# Changes to a minibinder for a Desulfovibrionaceae response regulator

## The starting design

The starting design was an 82-residue minibinder with three helices. Its target was a Desulfovibrionaceae response regulator containing a CheY-like receiver domain and an AraC-type DNA-binding domain, though the sequence used may cover only one domain.

Target sequence: MNRPSVPADGAAPITSATPAAPAEGTMAPAAPPSSRRRRLLLAEDSESNRALVSLFLKNEPYDIAMAGTGREAVALFAAGPFDLVLMDMEMPEMDGCAATEAIRRLEAATGAAPTPVLMLSAHTFREYEERGRRAGCDGFLAKPINKATLVRILADLLAARPPAGPGRG

Starting binder sequence: DALKELIEEIMEIYREFMEEAKGGNPDKFKRLKSRLIKRMIRAIRRYARSASDGDEEERKALRIRMRAAKKILNEVFKPEEQ

Co-folded model of the target and the binder:
Amino acid sequence: MNRPSVPADGAAPITSATPAAPAEGTMAPAAPPSSRRRRLLLAEDSESNRALVSLFLKNEPYDIAMAGTGREAVALFAAGPFDLVLMDMEMPEMDGCAATEAIRRLEAATGAAPTPVLMLSAHTFREYEERGRRAGCDGFLAKPINKATLVRILADLLAARPPAGPGRG
Amino acid sequence: DALKELIEEIMEIYREFMEEAKGGNPDKFKRLKSRLIKRMIRAIRRYARSASDGDEEERKALRIRMRAAKKILNEVFKPEEQ
Repeated sequence: MNRPSVPADGAAPITSATPAAPAEGTMAPAAPPSSRRRRLLLAEDSESNRALVSLFLKNEPYDIAMAGTGREAVALFAAGPFDLVLMDMEMPEMDGCAATEAIRRLEAATGAAPTPVLMLSAHTFREYEERGRRAGCDGFLAKPINKATLVRILADLLAARPPAGPGRG
Repeated sequence: DALKELIEEIMEIYREFMEEAKGGNPDKFKRLKSRLIKRMIRAIRRYARSASDGDEEERKALRIRMRAAKKILNEVFKPEEQ
């Protein structure tokens, strides 16, 4: 039974980050460029669900932008970059599939690499997943969202990818 | 930080738009949408300029991104038809 693991490029299980020989003295703590917090965009129309995700991730090294509608999510994404998008499929006015399609069109027009998009859905049957995949998402999380599952999936996906972005840092 | 400030500005612009657009007729909606998109694009451009070091390649990429963002936002904020 395998834990999710980095694709086997390099096969060396390490690394990248640091093993950090812990500090000798107190100066080691600041390795700023490689410690940039990951930027997440959460699109969810329920205020309580947005608060729940914020609570679930409060001890994780993420900066989370919150959108309450699909249109708002697209507008915030245009401000990007983001390292990952959590997209509720069922939002009024513009659902998550339509918002994901708009995001993919923006990325195509700018030549940007696709940002991981995880759909959040209370419905997990095949037709729903096919619709989300056709819109361009990369995966699904079932609602109600489980904290341990959310934390683990985010860590796995983000560990496999370099920080998105302009390379400021 | 600057990204948090941008996000708060975008959210405020959007919320003001939603409040003003309630019950509006199509002509009012069109004027509000135009103002919304201009404000959002201005805020995003300001943030992106402060985040880049003025590199010519980054400025070109920014112009492409802003043009694409404006096109997409106009499509996303179309009024309901029919």

Nothing here was measured: the structures were computed, and each outcome came from comparing predicted interfaces.

All three binder helices met the target helix running from Arg71 to Ala79. From the first, Leu6, Ile10, Met11 and Tyr14 lay against the target's Glu72, Leu76 and Ala79, while Leu3 and Ile7 reached its strand residues Arg39 and Ala65. From the second, Met40 and Ile44 covered the target's Ala75, Ala78 and Ala79. The third also touched a neighbouring target helix at Arg105, Leu106 and Thr110.

Each trial altered the best design so far, called the incumbent, and was compared with it. All changes were to binder residues.

## Trial 1: Glu75→Leu + Phe77→Gln

According to the prediction, the Glu75→Leu + Phe77→Gln variant bound far worse than the incumbent. The binder's Glu75, in helix 3, had formed a salt bridge with the target's Arg105, and Phe77, in the following loop, had rested against the target's Arg71. The variant could not be placed on the target with confidence. Losing either the charge pair or the aromatic ring might have been responsible, and the starting design was kept.

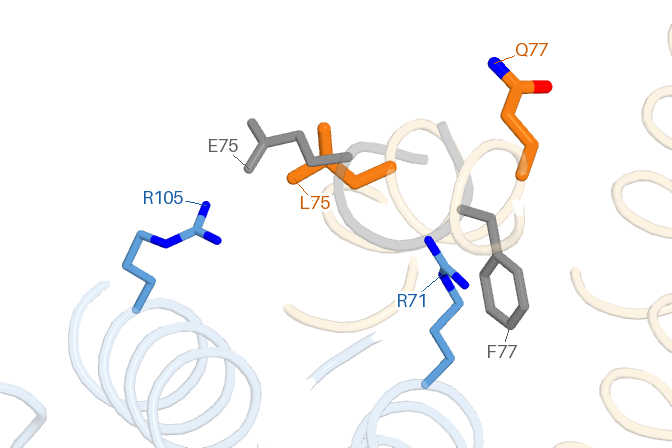
Glu75→Leu + Phe77→Gln laid onto the earlier pose near the target's Arg71 and Arg105, with old side chains gray, new ones orange and target residues blue. Throughout, dashed lines are the polar contacts of just the one model drawn; the discussion ignores those that don't recur across predictions.

## Trial 2: Ile7→Leu

Once Ile7→Leu was made, the binder was predicted to grip the target far more tightly than the incumbent did. In helix 1, isoleucine had touched the target's Ala65, whereas leucine lay against its Leu76 and Phe82. The two side chains are the same size, but leucine branches farther from the backbone, which probably let it fit these larger hydrophobic partners.

Elsewhere, the binder's Asp1 gained a salt bridge with the target's Arg39, Ile10 reached the target's Ala75, and Arg65 gained a hydrogen bond to the backbone of the target's Ala79. This variant became the incumbent.

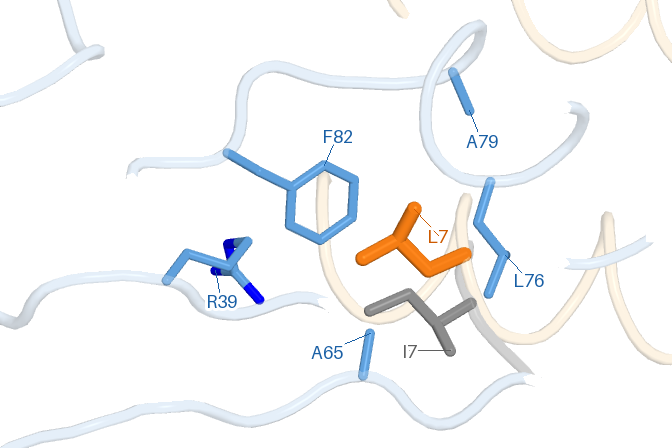
Ile7→Leu with the target's Arg39, Ala65, Leu76, Ala79 and Phe82.

## Trial 3: Ile44→Tyr

Ile44→Tyr on the binder: predicted binding was down against the incumbent. Ile44, in helix 2, had sat on the target's Ala79. Tyrosine covered both Ala78 and Ala79 and hydrogen-bonded to the backbone of the target's Ala75, and the binder's Ile64 picked up the target's Thr110.

However, the binder's Asp1 lost its salt bridge, Arg65 lost its bond to the target's Ala79, and Leu73 left the target's Val74. Alanines offer a shallow surface, so the bulky ring may have shifted the binder and cost more than it added. The change was dropped.

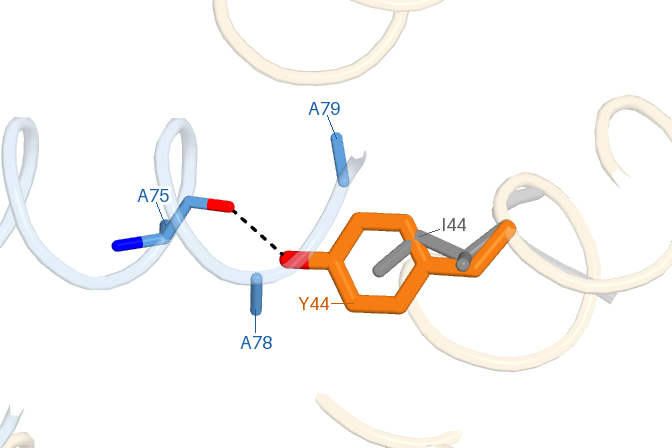
Ile44→Tyr with the target's Ala75, Ala78 and Ala79.

## Trial 4: Phe77→Gln

The Phe77→Gln variant was set against the incumbent, and its computed binding was far inferior. The binder's ring had lain on the target's Arg71, and with glutamine no reliable binding mode emerged. An aromatic face can pack along an arginine and attract its charge, which a flexible amide probably could not replace. This change alone might therefore have accounted for trial 1, leaving the role of the binder's Glu75 unsettled. Phe77 stayed.

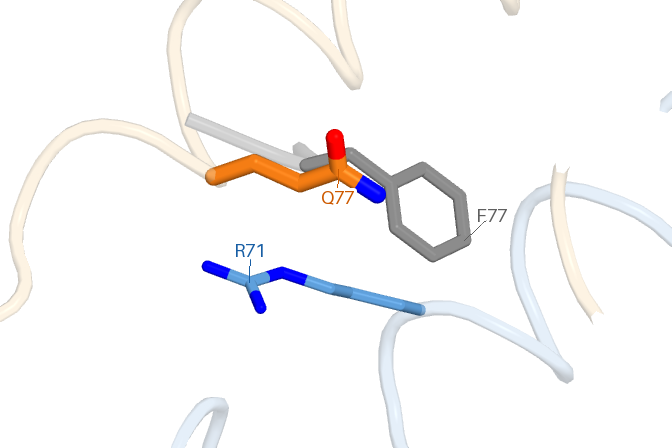
Phe77→Gln with the target's Arg71.

## Trial 5: Ile10→Met + Ile44→Met

The computed verdict was that Ile10→Met + Ile44→Met strengthened binding. Binder position 10 kept the target's Ala75 and exchanged Leu76 for Ala79, while position 44 spread from the target's Ala79 to Ala78 as well. Unbranched, flexible methionine may have followed this shallow surface more easily than tyrosine had, though neither change could be credited alone.

The gain came even though the binder's Met11, Ile72 and Leu73 lost touch with the target's Glu72, Ala102 and Val74, respectively. Both methionines were carried forward.

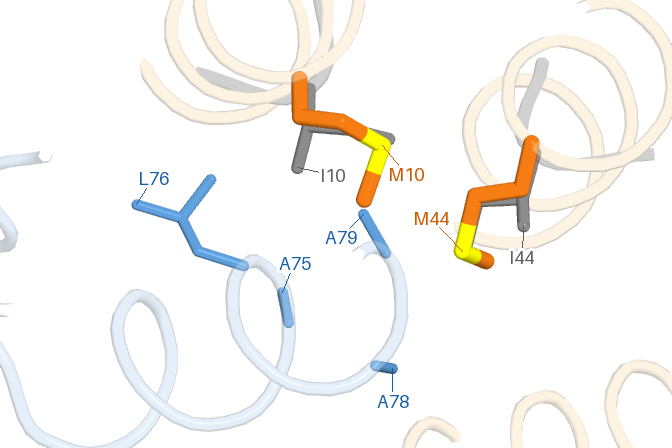
Ile10→Met + Ile44→Met with the target's Ala75, Leu76, Ala78 and Ala79.

## Trial 6: Arg65→His + Val76→Ala

Arg65→His + Val76→Ala was evaluated for its effect on binding, and the prediction was strongly unfavorable. In helix 3, the binder's Arg65 had hydrogen-bonded to the backbone of the target's Ala78 and Ala79 and leaned on Thr110. The binder's Val76 had packed against the target's Val74 and Met94, with a backbone hydrogen bond to Arg71.

The variant's placement was uncertain. Histidine has less reach than arginine and alanine fills less space than valine, so either could have loosened the fit. Neither was kept.

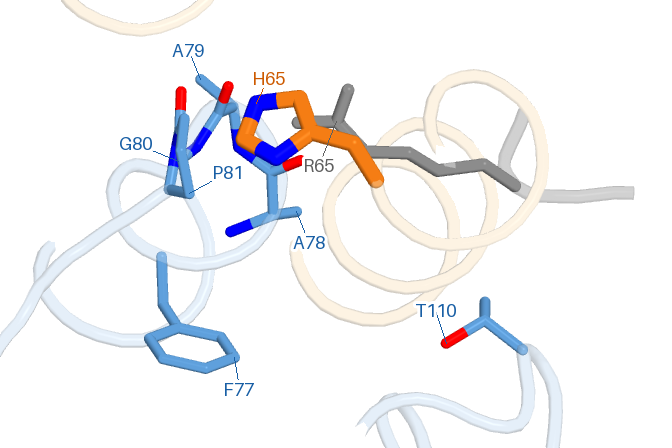
Arg65→His laid onto the earlier pose, with the target's Phe77 to Pro81 and Thr110.

## Trial 7: Leu6→His + Tyr14→Asn

According to the prediction, the Leu6→His + Tyr14→Asn variant bound worse than the incumbent. His6 still touched the target's Ala79, as leucine had, but set a polar ring against a methyl group. Tyr14 had packed on the target's Glu72 and hydrogen-bonded to Thr69; the shorter asparagine stayed on Glu72 and bonded to it instead. The binder's Met10 also lost the target's Ala75. The new hydrogen bond apparently did not make up for the reduced nonpolar packing, and the incumbent stood.

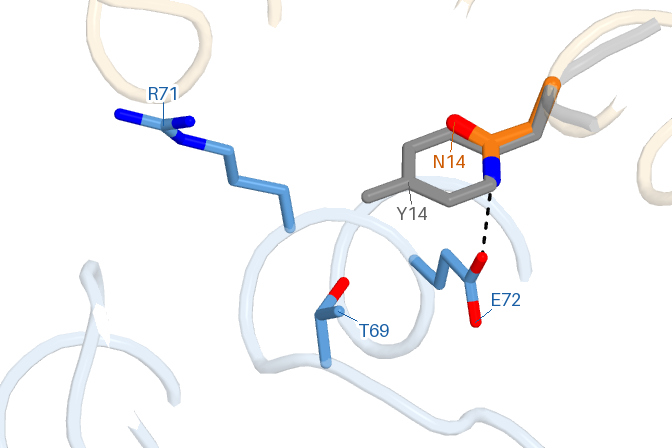
Tyr14→Asn with the target's Thr69, Arg71 and Glu72.

## Trial 8: Leu3→Val + Val76→Gln

With Leu3→Val + Val76→Gln in place, the binder was expected to hold the target far more loosely than the incumbent did. Leu3 had lain against the target's Arg39, Gly80 and Pro81, and Val76 against its Val74 and Met94. No dependable arrangement was found for the variant. Valine may have been too short at the first site, or glutamine too polar at the second. Both were discarded.

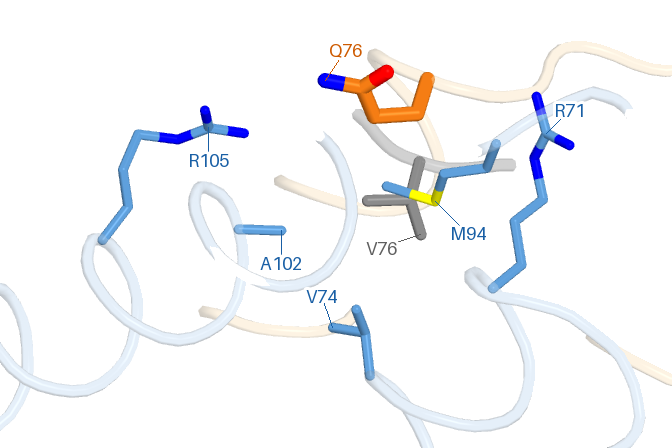
Val76→Gln with the target's Arg71, Val74, Met94, Ala102 and Arg105.

## Trial 9: Leu6→Phe + Met44→Val + Ala68→Met + Glu80→Lys

For Leu6→Phe + Met44→Val + Ala68→Met + Glu80→Lys, modelled binding fell steeply, and the variant had no convincing position on the target. The binder's Leu6 and Met44 had shared the target's Ala79, and Ala68 had only grazed its Leu106, Ala109 and Thr110. The binder's Glu80 had formed a salt bridge with the target's Arg71 while lying close to the like-charged Glu93.

Crowding at positions 6 or 68, lost reach at 44 and charge reversal beside Arg71 were all plausible causes. None of the changes was kept.

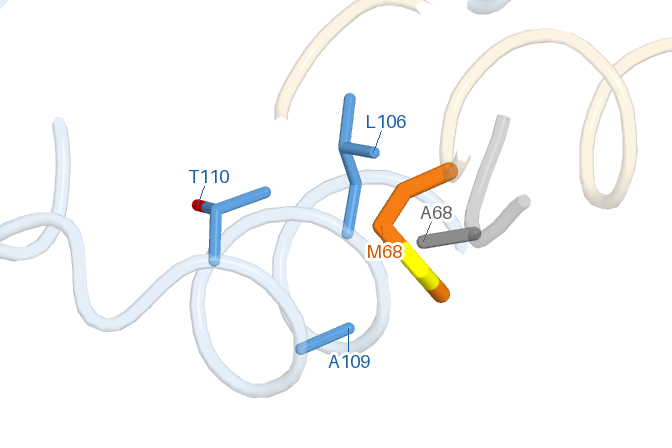
Ala68→Met with the target's Leu106, Ala109 and Thr110.

## Trial 10: Leu3→Thr + Tyr14→Phe

Set against the incumbent, the Leu3→Thr + Tyr14→Phe variant was inferior in predicted binding. Threonine kept the target's Arg39 but no longer reached Gly80 or Pro81. Phenylalanine stayed on the target's Glu72 but, lacking a hydroxyl, gave up the hydrogen bond to Thr69. Either loss may have outweighed a new bond from the binder's Arg65 to the backbone of the target's Phe77. The incumbent remained.

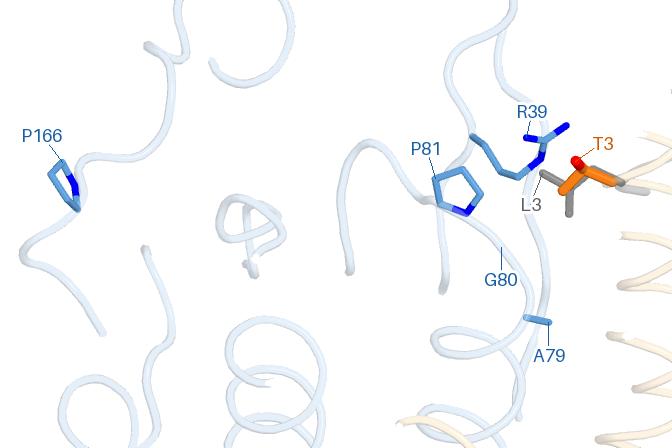
Leu3→Thr with the target's Arg39, Ala79, Gly80, Pro81 and Pro166.

## Trial 11: Leu3→Met + Ala69→Arg + Lys78→Arg + Glu80→Leu

The model suggested that Leu3→Met + Ala69→Arg + Lys78→Arg + Glu80→Leu left binding about unchanged. Met3 held the target's Arg39 and Gly80 but not Pro81. Where Ala69 had only brushed the target, arginine packed on its Ala78 and bonded to that backbone. The binder's Ala68 and Leu73 also gained the target's Ala109 and Val74.

In the binder's terminal loop, position 78 lost its backbone hydrogen bond to the target's Arg71. Leu80 replaced the salt bridge to Arg71 with packing and removed the like charge near the target's Glu93. Gains and losses may have cancelled, and the variant was not adopted.

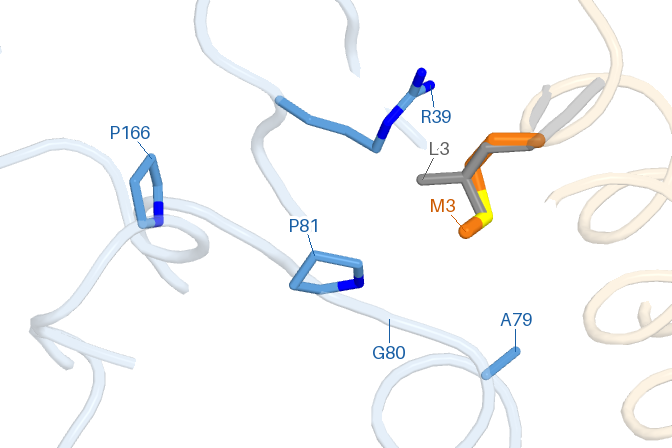
Leu3→Met with the target's Arg39, Ala79, Gly80, Pro81 and Pro166.

## Trial 12: Met10→Ser + Met11→His + Arg65→Phe + Val76→Ile

When Met10→Ser + Met11→His + Arg65→Phe + Val76→Ile was evaluated, the computed effect on binding was strongly unfavorable. The binder's methionines had covered the target's Ala75, Leu76 and Ala79. Serine removed much of that cover, phenylalanine could not make Arg65's hydrogen bonds, and isoleucine added bulk where valine had met the target's Val74 and Met94. With no trustworthy complex to inspect, the cause could not be narrowed down. The incumbent was retained.

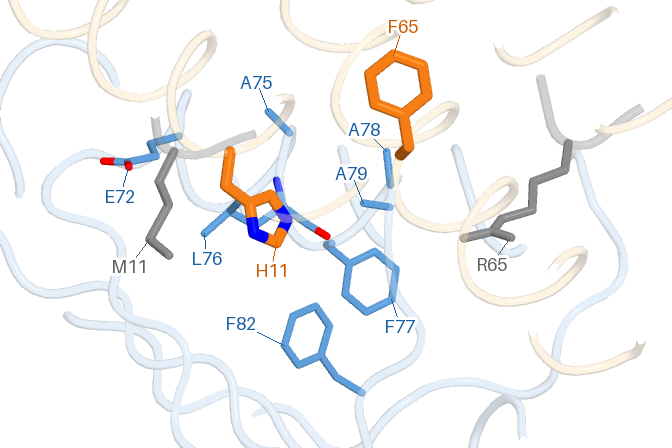
Met11→His + Arg65→Phe laid onto the earlier pose, with the target's Glu72, Ala75 to Ala79 and Phe82.

## Trial 13: Leu3→Asp

According to the prediction, the Leu3→Asp variant bound far worse than the incumbent. Aspartate formed a salt bridge with the target's Arg39, and the binder's Asp1 no longer sat near the target's like-charged Asp63. Both looked helpful, but leucine's packing on the target's Arg39, Gly80 and Pro81 was gone. Along with the valine, threonine and methionine variants, this suggested that a long nonpolar side chain mattered more here than charge pairing. Leu3 stayed.

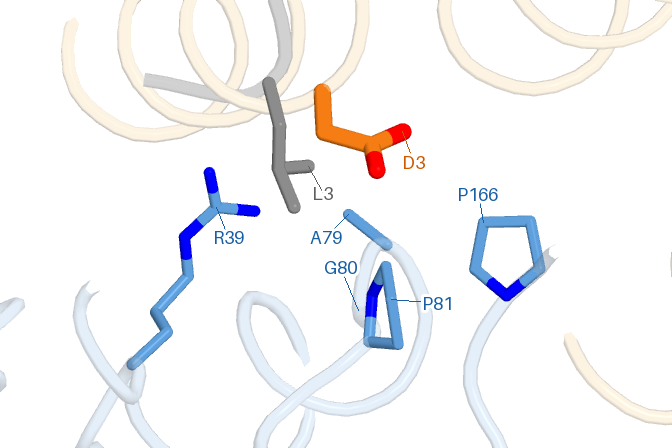
Leu3→Asp with the target's Arg39, Ala79, Gly80, Pro81 and Pro166.

## Trial 14: Asp1→Glu + Lys4→Tyr + Leu6→Ile + Tyr14→Lys

Once Asp1→Glu + Lys4→Tyr + Leu6→Ile + Tyr14→Lys was made, the predicted grip was far looser than the incumbent's. The binder's Asp1 had paired with the target's Arg39, which Lys4 had only skimmed. Leu6 had rested on the target's Ala79, and Tyr14 had spanned its Thr69 and Glu72. Lysine might have suited that glutamate, but it lacked tyrosine's ring and hydroxyl. The variant could not be positioned reliably, so no single change could be blamed, and all were dropped.

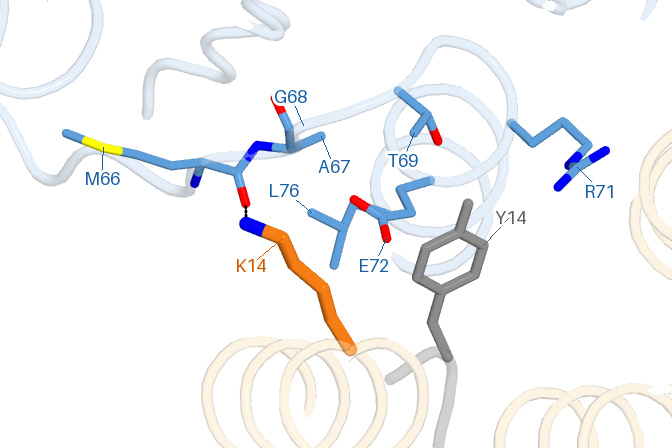
Tyr14→Lys with the target's Met66 to Thr69, Arg71, Glu72 and Leu76.

## Trial 15: Met10→Ile + Met11→Ser + Glu12→Arg + Arg15→His

Met10→Ile + Met11→Ser + Glu12→Arg + Arg15→His on the binder: predicted binding was up on the incumbent. The restored Ile10 kept the target's Ala75 and Ala79 and added Leu76. Position 11 gave up Leu76, and its serine hydrogen-bonded to the target's Glu72. His15 packed on and bonded to that same glutamate, where arginine had made no lasting contact. Position 12 had no stable target partner before or after.

Helix 1 thus offered hydrogen-bond donors to the carboxylate while still covering the hydrophobic patch, a likely reason for the gain, although no change was isolated. This variant became the incumbent.

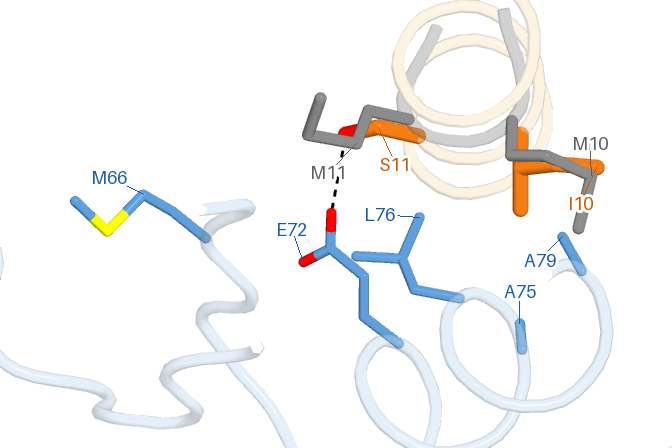
Met10→Ile + Met11→Ser with the target's Met66, Glu72, Ala75, Leu76 and Ala79.

## Trial 16: Leu6→His + Leu7→Ile + Met18→Arg + Ala69→Ile

Compared with the incumbent, the Leu6→His + Leu7→Ile + Met18→Arg + Ala69→Ile variant was far inferior in modelled binding, and its placement was unresolved. The binder's Leu6 had covered the target's Ala79, and Leu7 its Leu76 and Phe82. Met18 had been only marginally in touch with the target's Glu93, as had Ala69 with its Ala78 and Leu106. Reversing the change from trial 2 was the clearest suspect, though the others could have contributed. The incumbent stood.

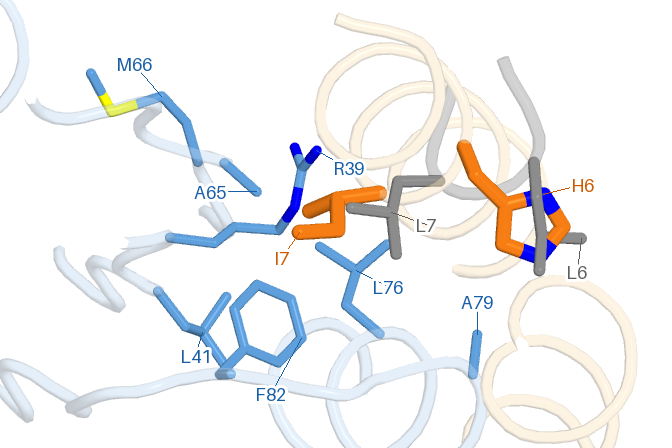
Leu7→Ile + Leu6→His laid onto the earlier pose, with target residues including Ala65, Leu76, Ala79 and Phe82.

## The final design

The best design came from trial 15. It differed from the start by Ile7→Leu + Met11→Ser + Glu12→Arg + Arg15→His + Ile44→Met, had a confidently modelled interface, and was predicted to bind far better.

Final binder sequence: DALKELLEEISRIYHEFMEEAKGGNPDKFKRLKSRLIKRMIRAMRRYARSASDGDEEERKALRIRMRAAKKILNEVFKPEEQ

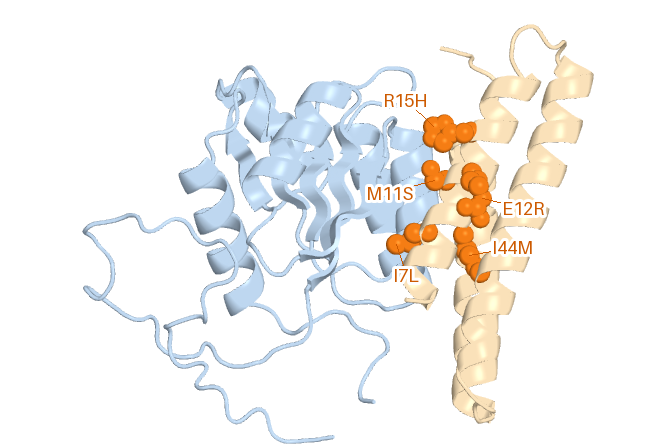
The final complex, with the target pale blue, the binder pale orange and side chains that differ from the start as orange spheres.

## What this target wants from a binder

The predictions favored nonpolar side chains over the target's Ala75, Leu76, Ala78, Ala79 and Phe82, supplied by the binder's Leu6, Leu7, Ile10, Met40 and Met44. Single changes gave the firmest lessons: leucine rather than isoleucine at binder position 7, leucine against the target's Arg39, Gly80 and Pro81 at position 3, and phenylalanine against its Arg71 at position 77.

Combined changes gave weaker support for hydrogen-bond donors around the target's Glu72 and Thr69, namely the binder's Ser11, Tyr14 and His15. They also favored keeping the binder's Val76 against the target's Val74 and Met94, and its Arg65 beside Thr110, although Arg65's backbone bonds were absent from the final model. The binder's Glu75 kept its salt bridge with the target's Arg105, but its value was never tested alone.

The predictions argued against short or polar side chains at binder position 3, tyrosine at 44 and glutamine at 77. A new salt bridge or hydrogen bond tended not to pay when it disturbed existing packing, whereas polar additions fared well when the hydrophobic patch stayed covered.